# Reading a nanobody interface on a bacterial MORN repeat protein

The surface this nanobody covers belongs to a bacterial MORN repeat variant and is built from β-strands and the loops beside them. The strands display valine and tyrosine side chains alongside a glutamate, while the loops contribute a leucine, glycines and several charged residues.

Target sequence: MLEKKEYANGQKVYELEDNVLTYFYEDATVKAKGPFVEDKMEGEWVFYRKTGDLWQVGHFKDNQKHGRWLRYSRDGEVEYDEHFENGKLLKKK

Starting nanobody: QLQLVESGGGLVQAGGSMRLSCAASRNIRTYEVGWHRQAPGKQRELVAKIIASLTDYADSVKGRFTISRDNTKNTVYLQMNSLKVEDTAVYYCAARKKRGGPEYWGQGTQVTVSS

Predicted starting complex, target first:
Amino acid sequence: MLEKKEYANGQKVYELEDNVLTYFYEDATVKAKGPFVEDKMEGEWVFYRKTGDLWQVGHFKDNQKHGRWLRYSRDGEVEYDEHFENGKLLKKK
Amino acid sequence: QLQLVESGGGLVQAGGSMRLSCAASRNIRTYEVGWHRQAPGKQRELVAKIIASLTDYADSVKGRFTISRDNTKNTVYLQMNSLKVEDTAVYYCAARKKRGGPEYWGQGTQVTVSS
């Protein structure tokens, strides 16, 4: 079970609701969000810049990076596109 | 500017199904997109939203409606099953690139569910 945490200003660092874990910046904007099942990060997670725009989409399996990880420019172009398996970056042959 | 066009609405009998489409004028793969509806005399309400492949639904439609996206077509869909008379409304799609930024709205498409 996640330990409750707050920033110095009292803002929650994260919130768990209906198996969805949401992390926040100090100003209460969403930093990251995704499935959290049986105390583990699972499935697709989205990551936001502090300015509120989508920065990264990635996948976890059993708390480890697994599957595709994409990062976007502020214009929505793909800047990073890599694949992981059990936390390890897969390289093209 | 982003333009959104809804289609797929019309008349359907209760218990039936209908799929709405929201076509965007540009790539929206990093946008949060939502379907909203407004029945006569009621406030507009969020029905479903999607960011990447993460979805969220209003309690009144959970299990009956599915939001999805096809980024190759710049299109977001709302599949509506087991339709009820209370689902009758004008349905709007809306998209936002970032929280706190401008929200873009379509003109709406009418869905009428008859008993």

Residues are numbered sequentially along each chain, without an antibody numbering scheme. All structures and outcomes here are predictions from a structural model, plausible but never measured.

At the start, the binder's three complementarity-determining regions (CDRs) all meet the target. CDR1 lies against target L54, Y72, G76 and E77, CDR2 covers target E44, V46, L54 and V57, and CDR3 reaches target G52, D53 and R74. Each trial makes one substitution in the best binder so far, called the parent, and is judged against it.

## Trial 1: R29→Y

Here is what R29→Y in CDR1 does to this binder: it lowers predicted affinity. The arginine rests against target Y72, hydrogen-bonds to the backbone of G76 and forms a salt bridge with E77. With tyrosine, the model cannot place the binder reliably, so there are no new contacts to inspect. A rigid aromatic ring may fit poorly in a space that a flexible arginine can adapt to. The starting design remains the parent.

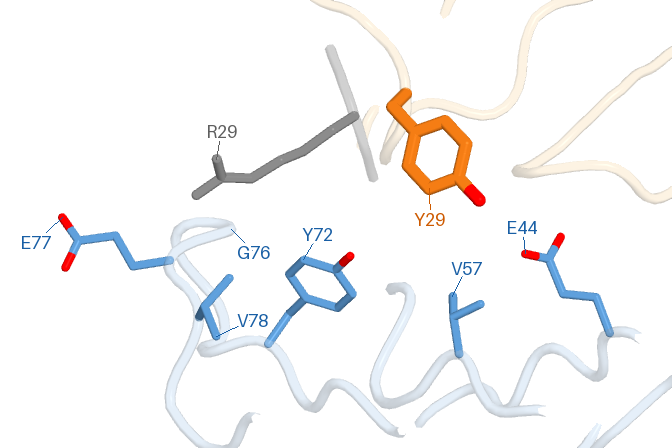
R29→Y near target Y72, G76 and E77, with the old side chain in gray, the new one in orange and target residues in blue. Here and below, any dashes link polar atoms that lie close in one sampled model; the description keeps to bonds found in a majority of the models.

## Trial 2: I51→R

Taken on its own, I51→R in CDR2 is predicted to disfavor binding strongly. The isoleucine makes a hydrophobic contact with target L54, whereas the arginine variant has no dependable pose. A long, charged side chain is probably costly here, since it would shed water with little compensation from a nonpolar neighbor. The parent keeps I51.

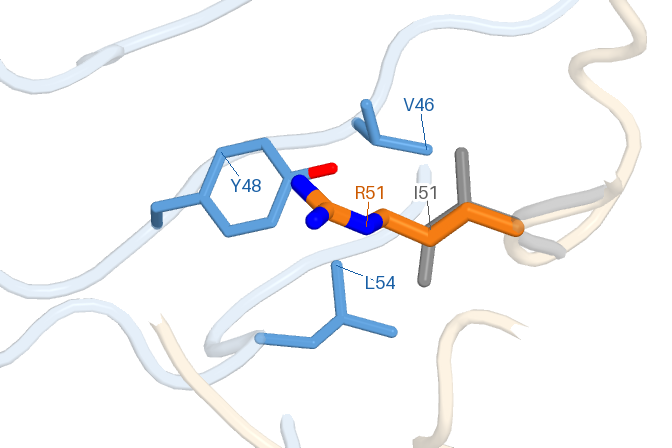
I51→R, with the variant laid onto the parent's pose beside target V46, Y48 and L54.

## Trial 3: K98→P

K98→P within the binder's CDR3 greatly disfavors modelled binding. The lysine lies along target G52 and D53, but with proline the binder's placement becomes uncertain. Proline restricts backbone geometry, so it may distort the loop and disturb the adjacent backbone hydrogen bond between binder R99 and target G52. The substitution is dropped.

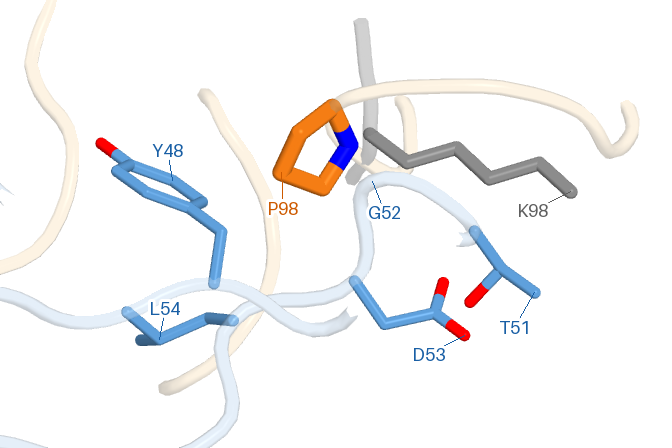
K98→P beside target T51, G52 and D53.

## Trial 4: L54→F

Swapped into the parent's CDR2, L54→F impairs predicted binding. The binder's leucine touches target E44 and V46. Phenylalanine keeps the V46 contact but trades E44 for G34. A larger nonpolar group apparently gains nothing on these strands, perhaps because it cannot satisfy the polar groups around it. Leucine stays in the parent.

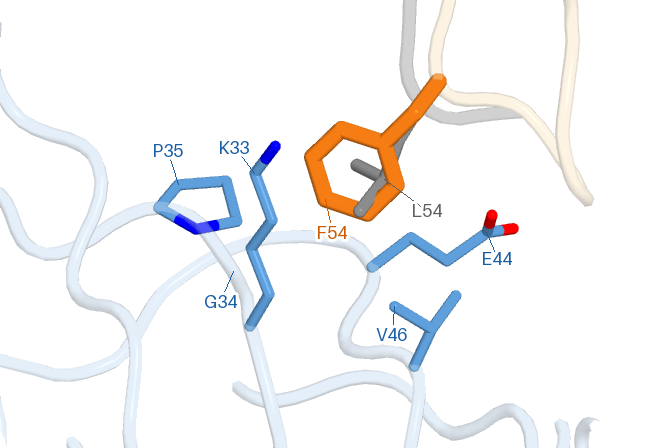
Binder L54→F among target G34, E44 and V46.

## Trial 5: L54→Q

Here is the computed effect of L54→Q on this binder: affinity rises. Glutamine still leans on target V46, as leucine does, but its side chain also hydrogen-bonds to the backbone of target K33 and E44, and its own backbone bonds to E44.

Glutamine carries an amide, able to both donate and accept hydrogen bonds, on a short nonpolar stem. That combination plausibly suits a site where available backbone groups lie beside a valine. This variant becomes the parent.

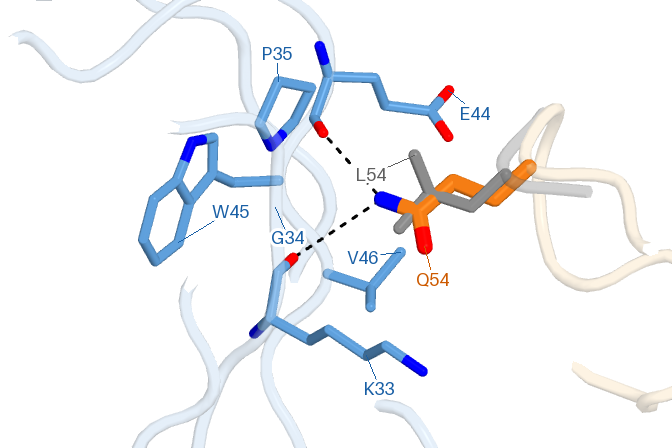
Binder L54→Q with target K33, E44 and V46.

## Trial 6: R29→N

By itself, R29→N appears binding-neutral in the model. Asparagine preserves the contact with target Y72 and the hydrogen bond to the G76 backbone, but gives up the salt bridge to E77. Elsewhere, binder I51 regains a contact with target L54 that has loosened in this parent, while binder R99 loses its backbone bond to target G52. The salt bridge seems dispensable, although these other shifts complicate the comparison. The parent retains R29.

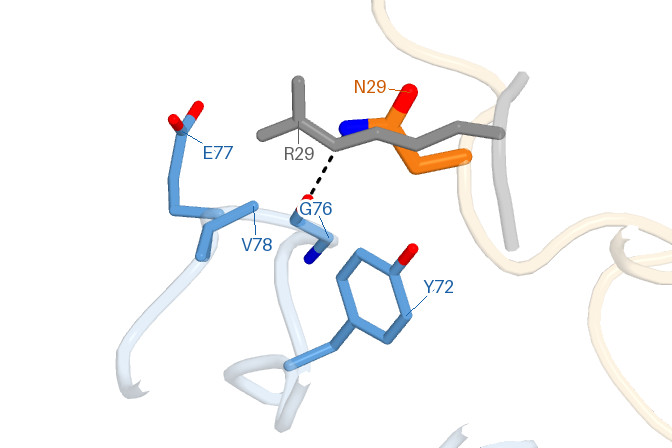
R29→N next to target Y72, G76 and E77.

## Trial 7: R99→Q

R99→Q within CDR3 favors predicted binding to the target. In the parent, arginine touches target V30 and makes a backbone-to-backbone hydrogen bond with G52. Glutamine keeps both interactions, settles against target T29 and G52, and adds a hydrogen bond to the V30 backbone.

The shorter, neutral side chain seems to fit more closely between these target loops. As at binder position 54, an amide finds a partner in the target's main chain. The new parent carries both Q54 and Q99.

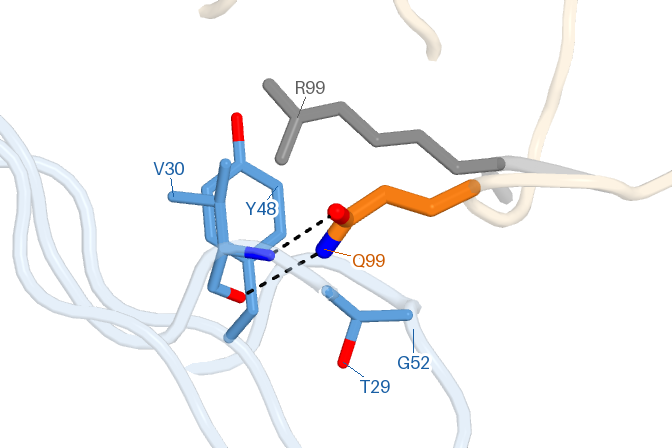
R99→Q with target T29, V30, Y48 and G52.

## Trial 8: I51→T

Introduced into the parent, I51→T severely impairs computed binding. The isoleucine now only grazes target E44, V46, Y48 and L54, yet replacing it leaves the model without a reliable complex. Such light contacts do not explain so large a loss. Threonine is β-branched like isoleucine but smaller and polar, so hydrophobic character may matter here, either for the interface or for supporting CDR2. I51 is retained.

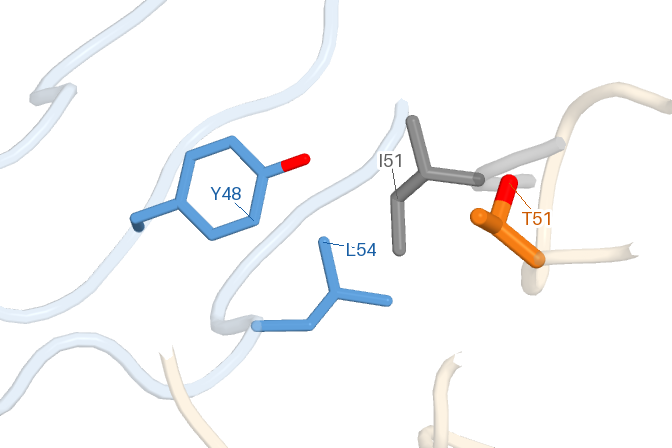
I51→T near target Y48 and L54.

## Trial 9: I51→M

Here is what I51→M does: it leaves predicted affinity about the same. Methionine packs against target Y48 and L54, which isoleucine merely brushes. Its tolerance, set against the losses with arginine and threonine, supports the idea that this position needs a nonpolar side chain. The closer contact brings no clear advantage, and the parent is unchanged.

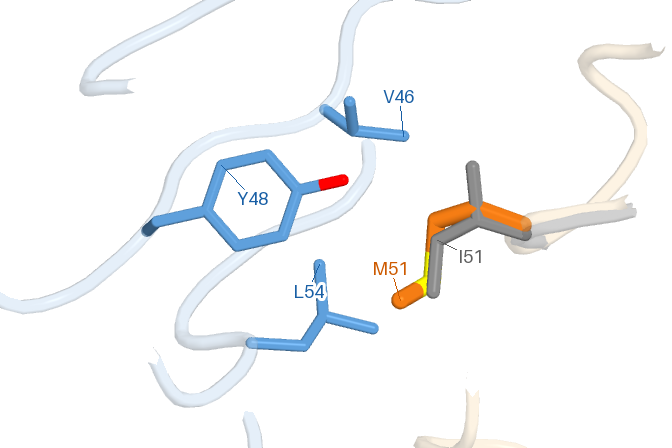
I51→M beside target V46, Y48 and L54.

## Trial 10: R29→P

Taken alone, R29→P appears neutral for modelled binding. Proline stays against target Y72 but loses both the hydrogen bond to G76 and the salt bridge to E77, while binder I51 gains contact with target L54. Arginine's polar interactions therefore look optional, and their loss alone is unlikely to explain the tyrosine result. Arginine remains in the parent.

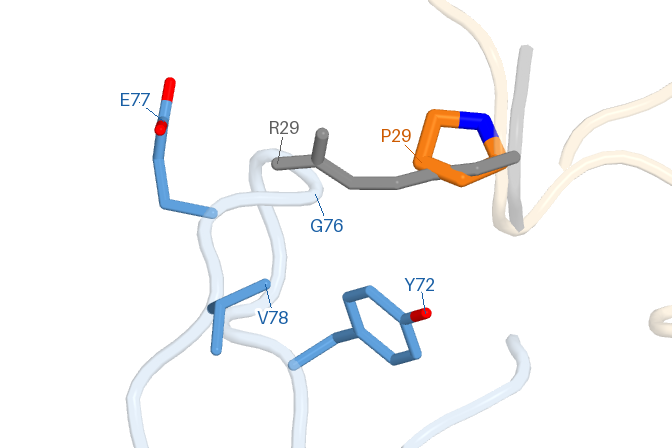
R29→P alongside target Y72, G76 and E77.

## Trial 11: K98→S

K98→S within CDR3 has an essentially neutral influence on predicted binding. Serine meets target G52 and D53 just as lysine does. Neither length nor positive charge seems necessary, even beside an aspartate, which strengthens the inference that proline's problem here is backbone geometry. The parent keeps K98.

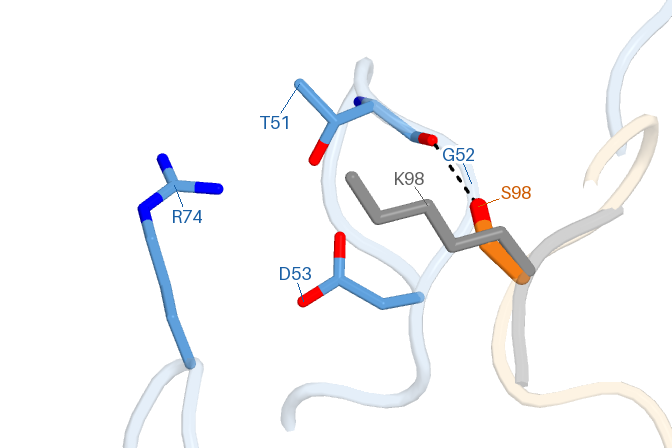
K98→S near target T51, G52, D53 and R74.

## Trial 12: Q54→L

Swapped into the parent, Q54→L weakens computed binding. The restored leucine contacts target E44 and V46, but glutamine's hydrogen bonds to K33 and E44 disappear. This reverses trial 5 and shows that the predicted preference for glutamine persists with binder Q99 present, probably because of those polar interactions. Q54 stays.

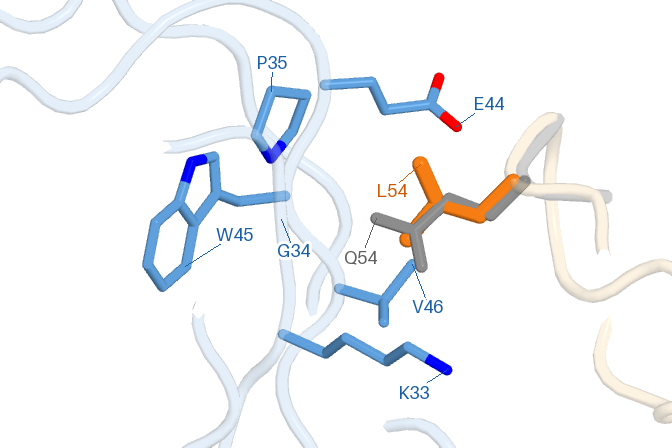
Binder Q54→L among target K33, E44 and V46.

## Trial 13: K98→N

Here is the modelled effect of K98→N: affinity is roughly unchanged. Asparagine maintains the contacts with target G52 and D53 and adds a hydrogen bond to the backbone of target T51. A new hydrogen bond need not be a net gain, because both partners must first give up bonds to water, and that may be the case here. The substitution is not carried forward.

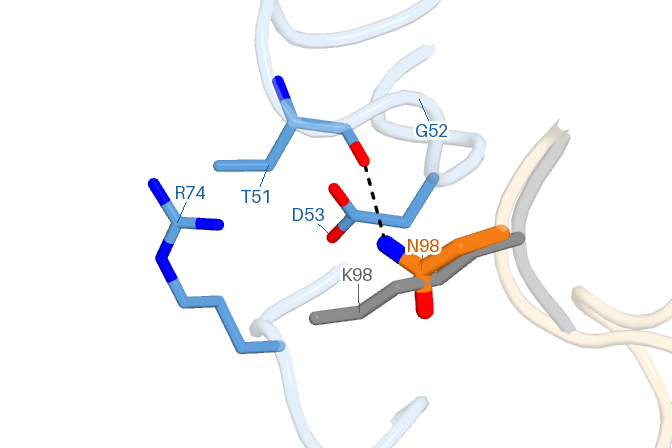
K98→N with target T51, G52 and D53.

## Trial 14: T30→N

On its own, T30→N in CDR1 is predicted to be binding-neutral. Like threonine, asparagine sits against target L54 and Y72, and it also reaches G76 and hydrogen-bonds to the R74 backbone. Further contacts form between binder N27 and target G76, binder I51 and target L54, and binder K97 and target R74. The contacts do not explain why this fuller interface fares no better. T30 remains.

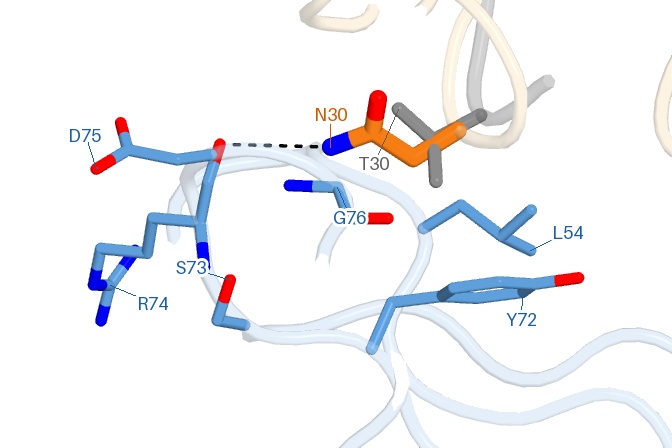
T30→N beside target L54, Y72, R74 and G76.

## Trial 15: I51→V

I51→V within CDR2 has little influence on computed binding. Valine rests on target L54, in place of isoleucine's glancing contacts. The useful comparison is threonine, which has nearly the same size and shape as valine but a hydroxyl in place of a methyl. Their very different outcomes point to polarity as threonine's likely problem. The parent keeps isoleucine.

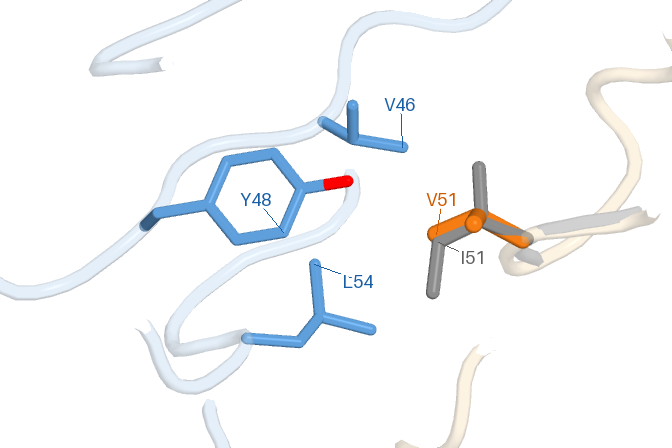
I51→V next to target V46, Y48 and L54.

## Trial 16: T30→V

Placed in the parent, T30→V does not appreciably alter predicted binding. Valine keeps threonine's contacts with target L54 and Y72 and adds G76, while binder Q99 loses touch with target T29. Exchanging hydroxyl and methyl seems to matter little here, in contrast to binder position 51. Threonine is retained.

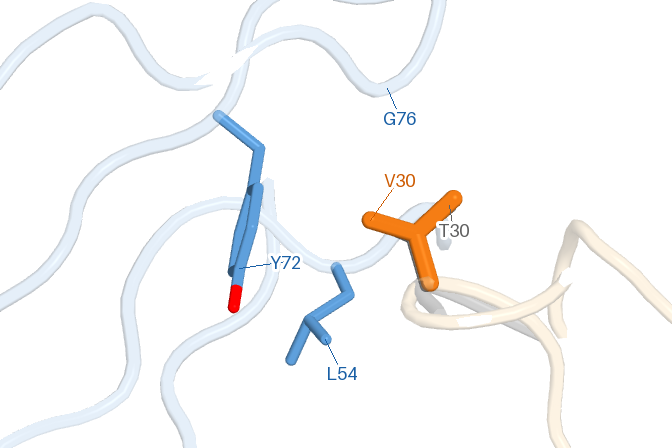
Binder T30→V with target L54, Y72 and G76.

## Trial 17: K97→R

Here is what K97→R in CDR3 does: it keeps expected affinity about level. Both side chains hydrogen-bond to the backbone of target R74. Each is a long, positively charged donor, and arginine's broader tip finds no additional partner, so the two appear to do the same job. K97 stays in the parent.

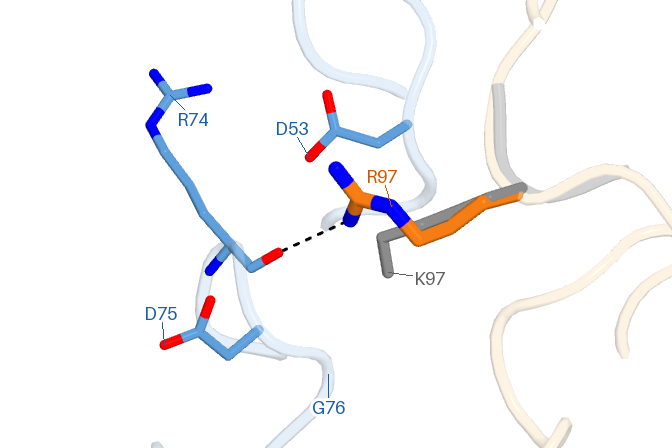
K97→R near target D53, R74, D75 and G76.

## Trial 18: Q99→V

Taken on its own, Q99→V appears to disfavor binding in the model. The backbone hydrogen bond to target G52 survives, but the packing against target T29, V30 and G52 is lost, along with the bond to the V30 backbone. Binder Q54 also loses its bond to target K33. Valine's side chain cannot hydrogen-bond and is probably too short to fill glutamine's place. The parent keeps Q99.

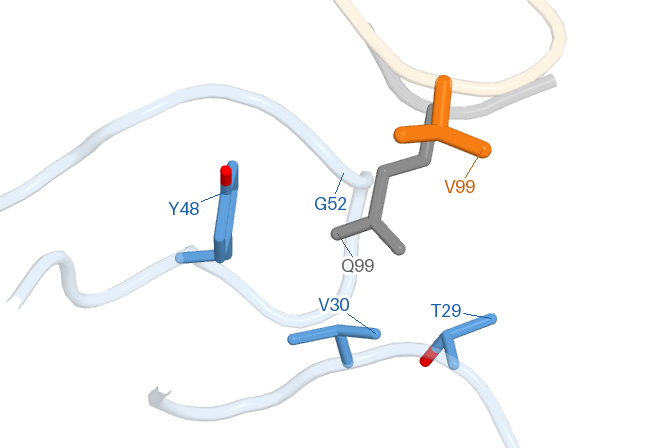
Q99→V beside target T29, V30, Y48 and G52.

## Trial 19: S53→T

S53→T within CDR2 has a neutral influence on predicted binding. Serine hydrogen-bonds to target E44 through both its backbone and its hydroxyl. Threonine preserves this arrangement and adds some packing against E44. The shared hydroxyl probably explains their equivalence, with the extra methyl contributing little. S53 is retained.

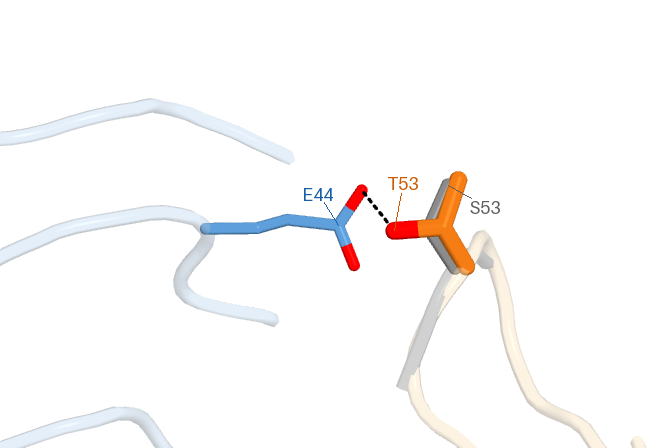
S53→T with target E44.

## The final design

The best design is the parent established in trial 7. It carries L54→Q and R99→Q, and its predicted binding is far better than that of the starting nanobody.

Final sequence: QLQLVESGGGLVQAGGSMRLSCAASRNIRTYEVGWHRQAPGKQRELVAKIIASQTDYADSVKGRFTISRDNTKNTVYLQMNSLKVEDTAVYYCAARKKQGGPEYWGQGTQVTVSS

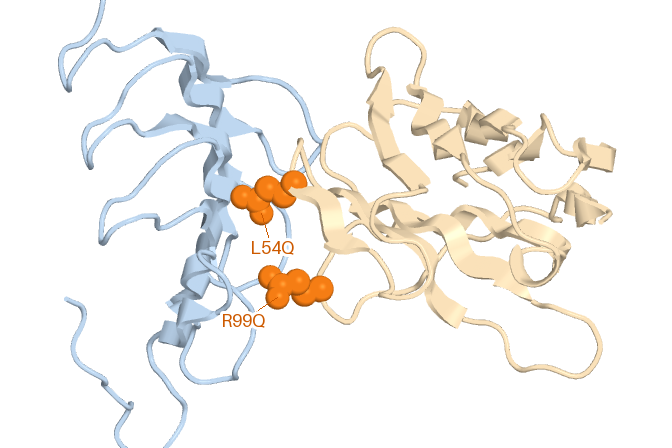
The whole final complex, with the target in pale blue, the binder in pale orange and the side chains from L54→Q and R99→Q as orange spheres.

## What this target wants from a binder

The predictions favor neutral amides that can reach the target's backbone from binder positions 54 and 99. Q54 bonds to target K33 and E44 while resting on V46, and Q99 bonds to target V30 and G52 while touching T29. Leucine and phenylalanine are less favorable at 54, as are arginine and valine at 99.

At binder position 51, near target L54, the model favors a nonpolar side chain. Isoleucine, methionine and valine all serve, whereas arginine and threonine carry large penalties. Binder position 53 accepts serine or threonine as a partner for target E44, and position 97 accepts lysine or arginine against the target R74 backbone, although only these conservative substitutions are tested.

The other binder positions tested are more permissive. Position 29 meets target Y72 as arginine, asparagine or proline, but tyrosine is disfavored. Position 30 takes threonine, asparagine or valine. Position 98 takes lysine, serine or asparagine, but the predictions argue strongly against proline. Extra contacts at these permissive sites bring no clear predicted gain, so the favored binder keeps position 51 hydrophobic, keeps proline out of position 98 and places glutamine at both 54 and 99.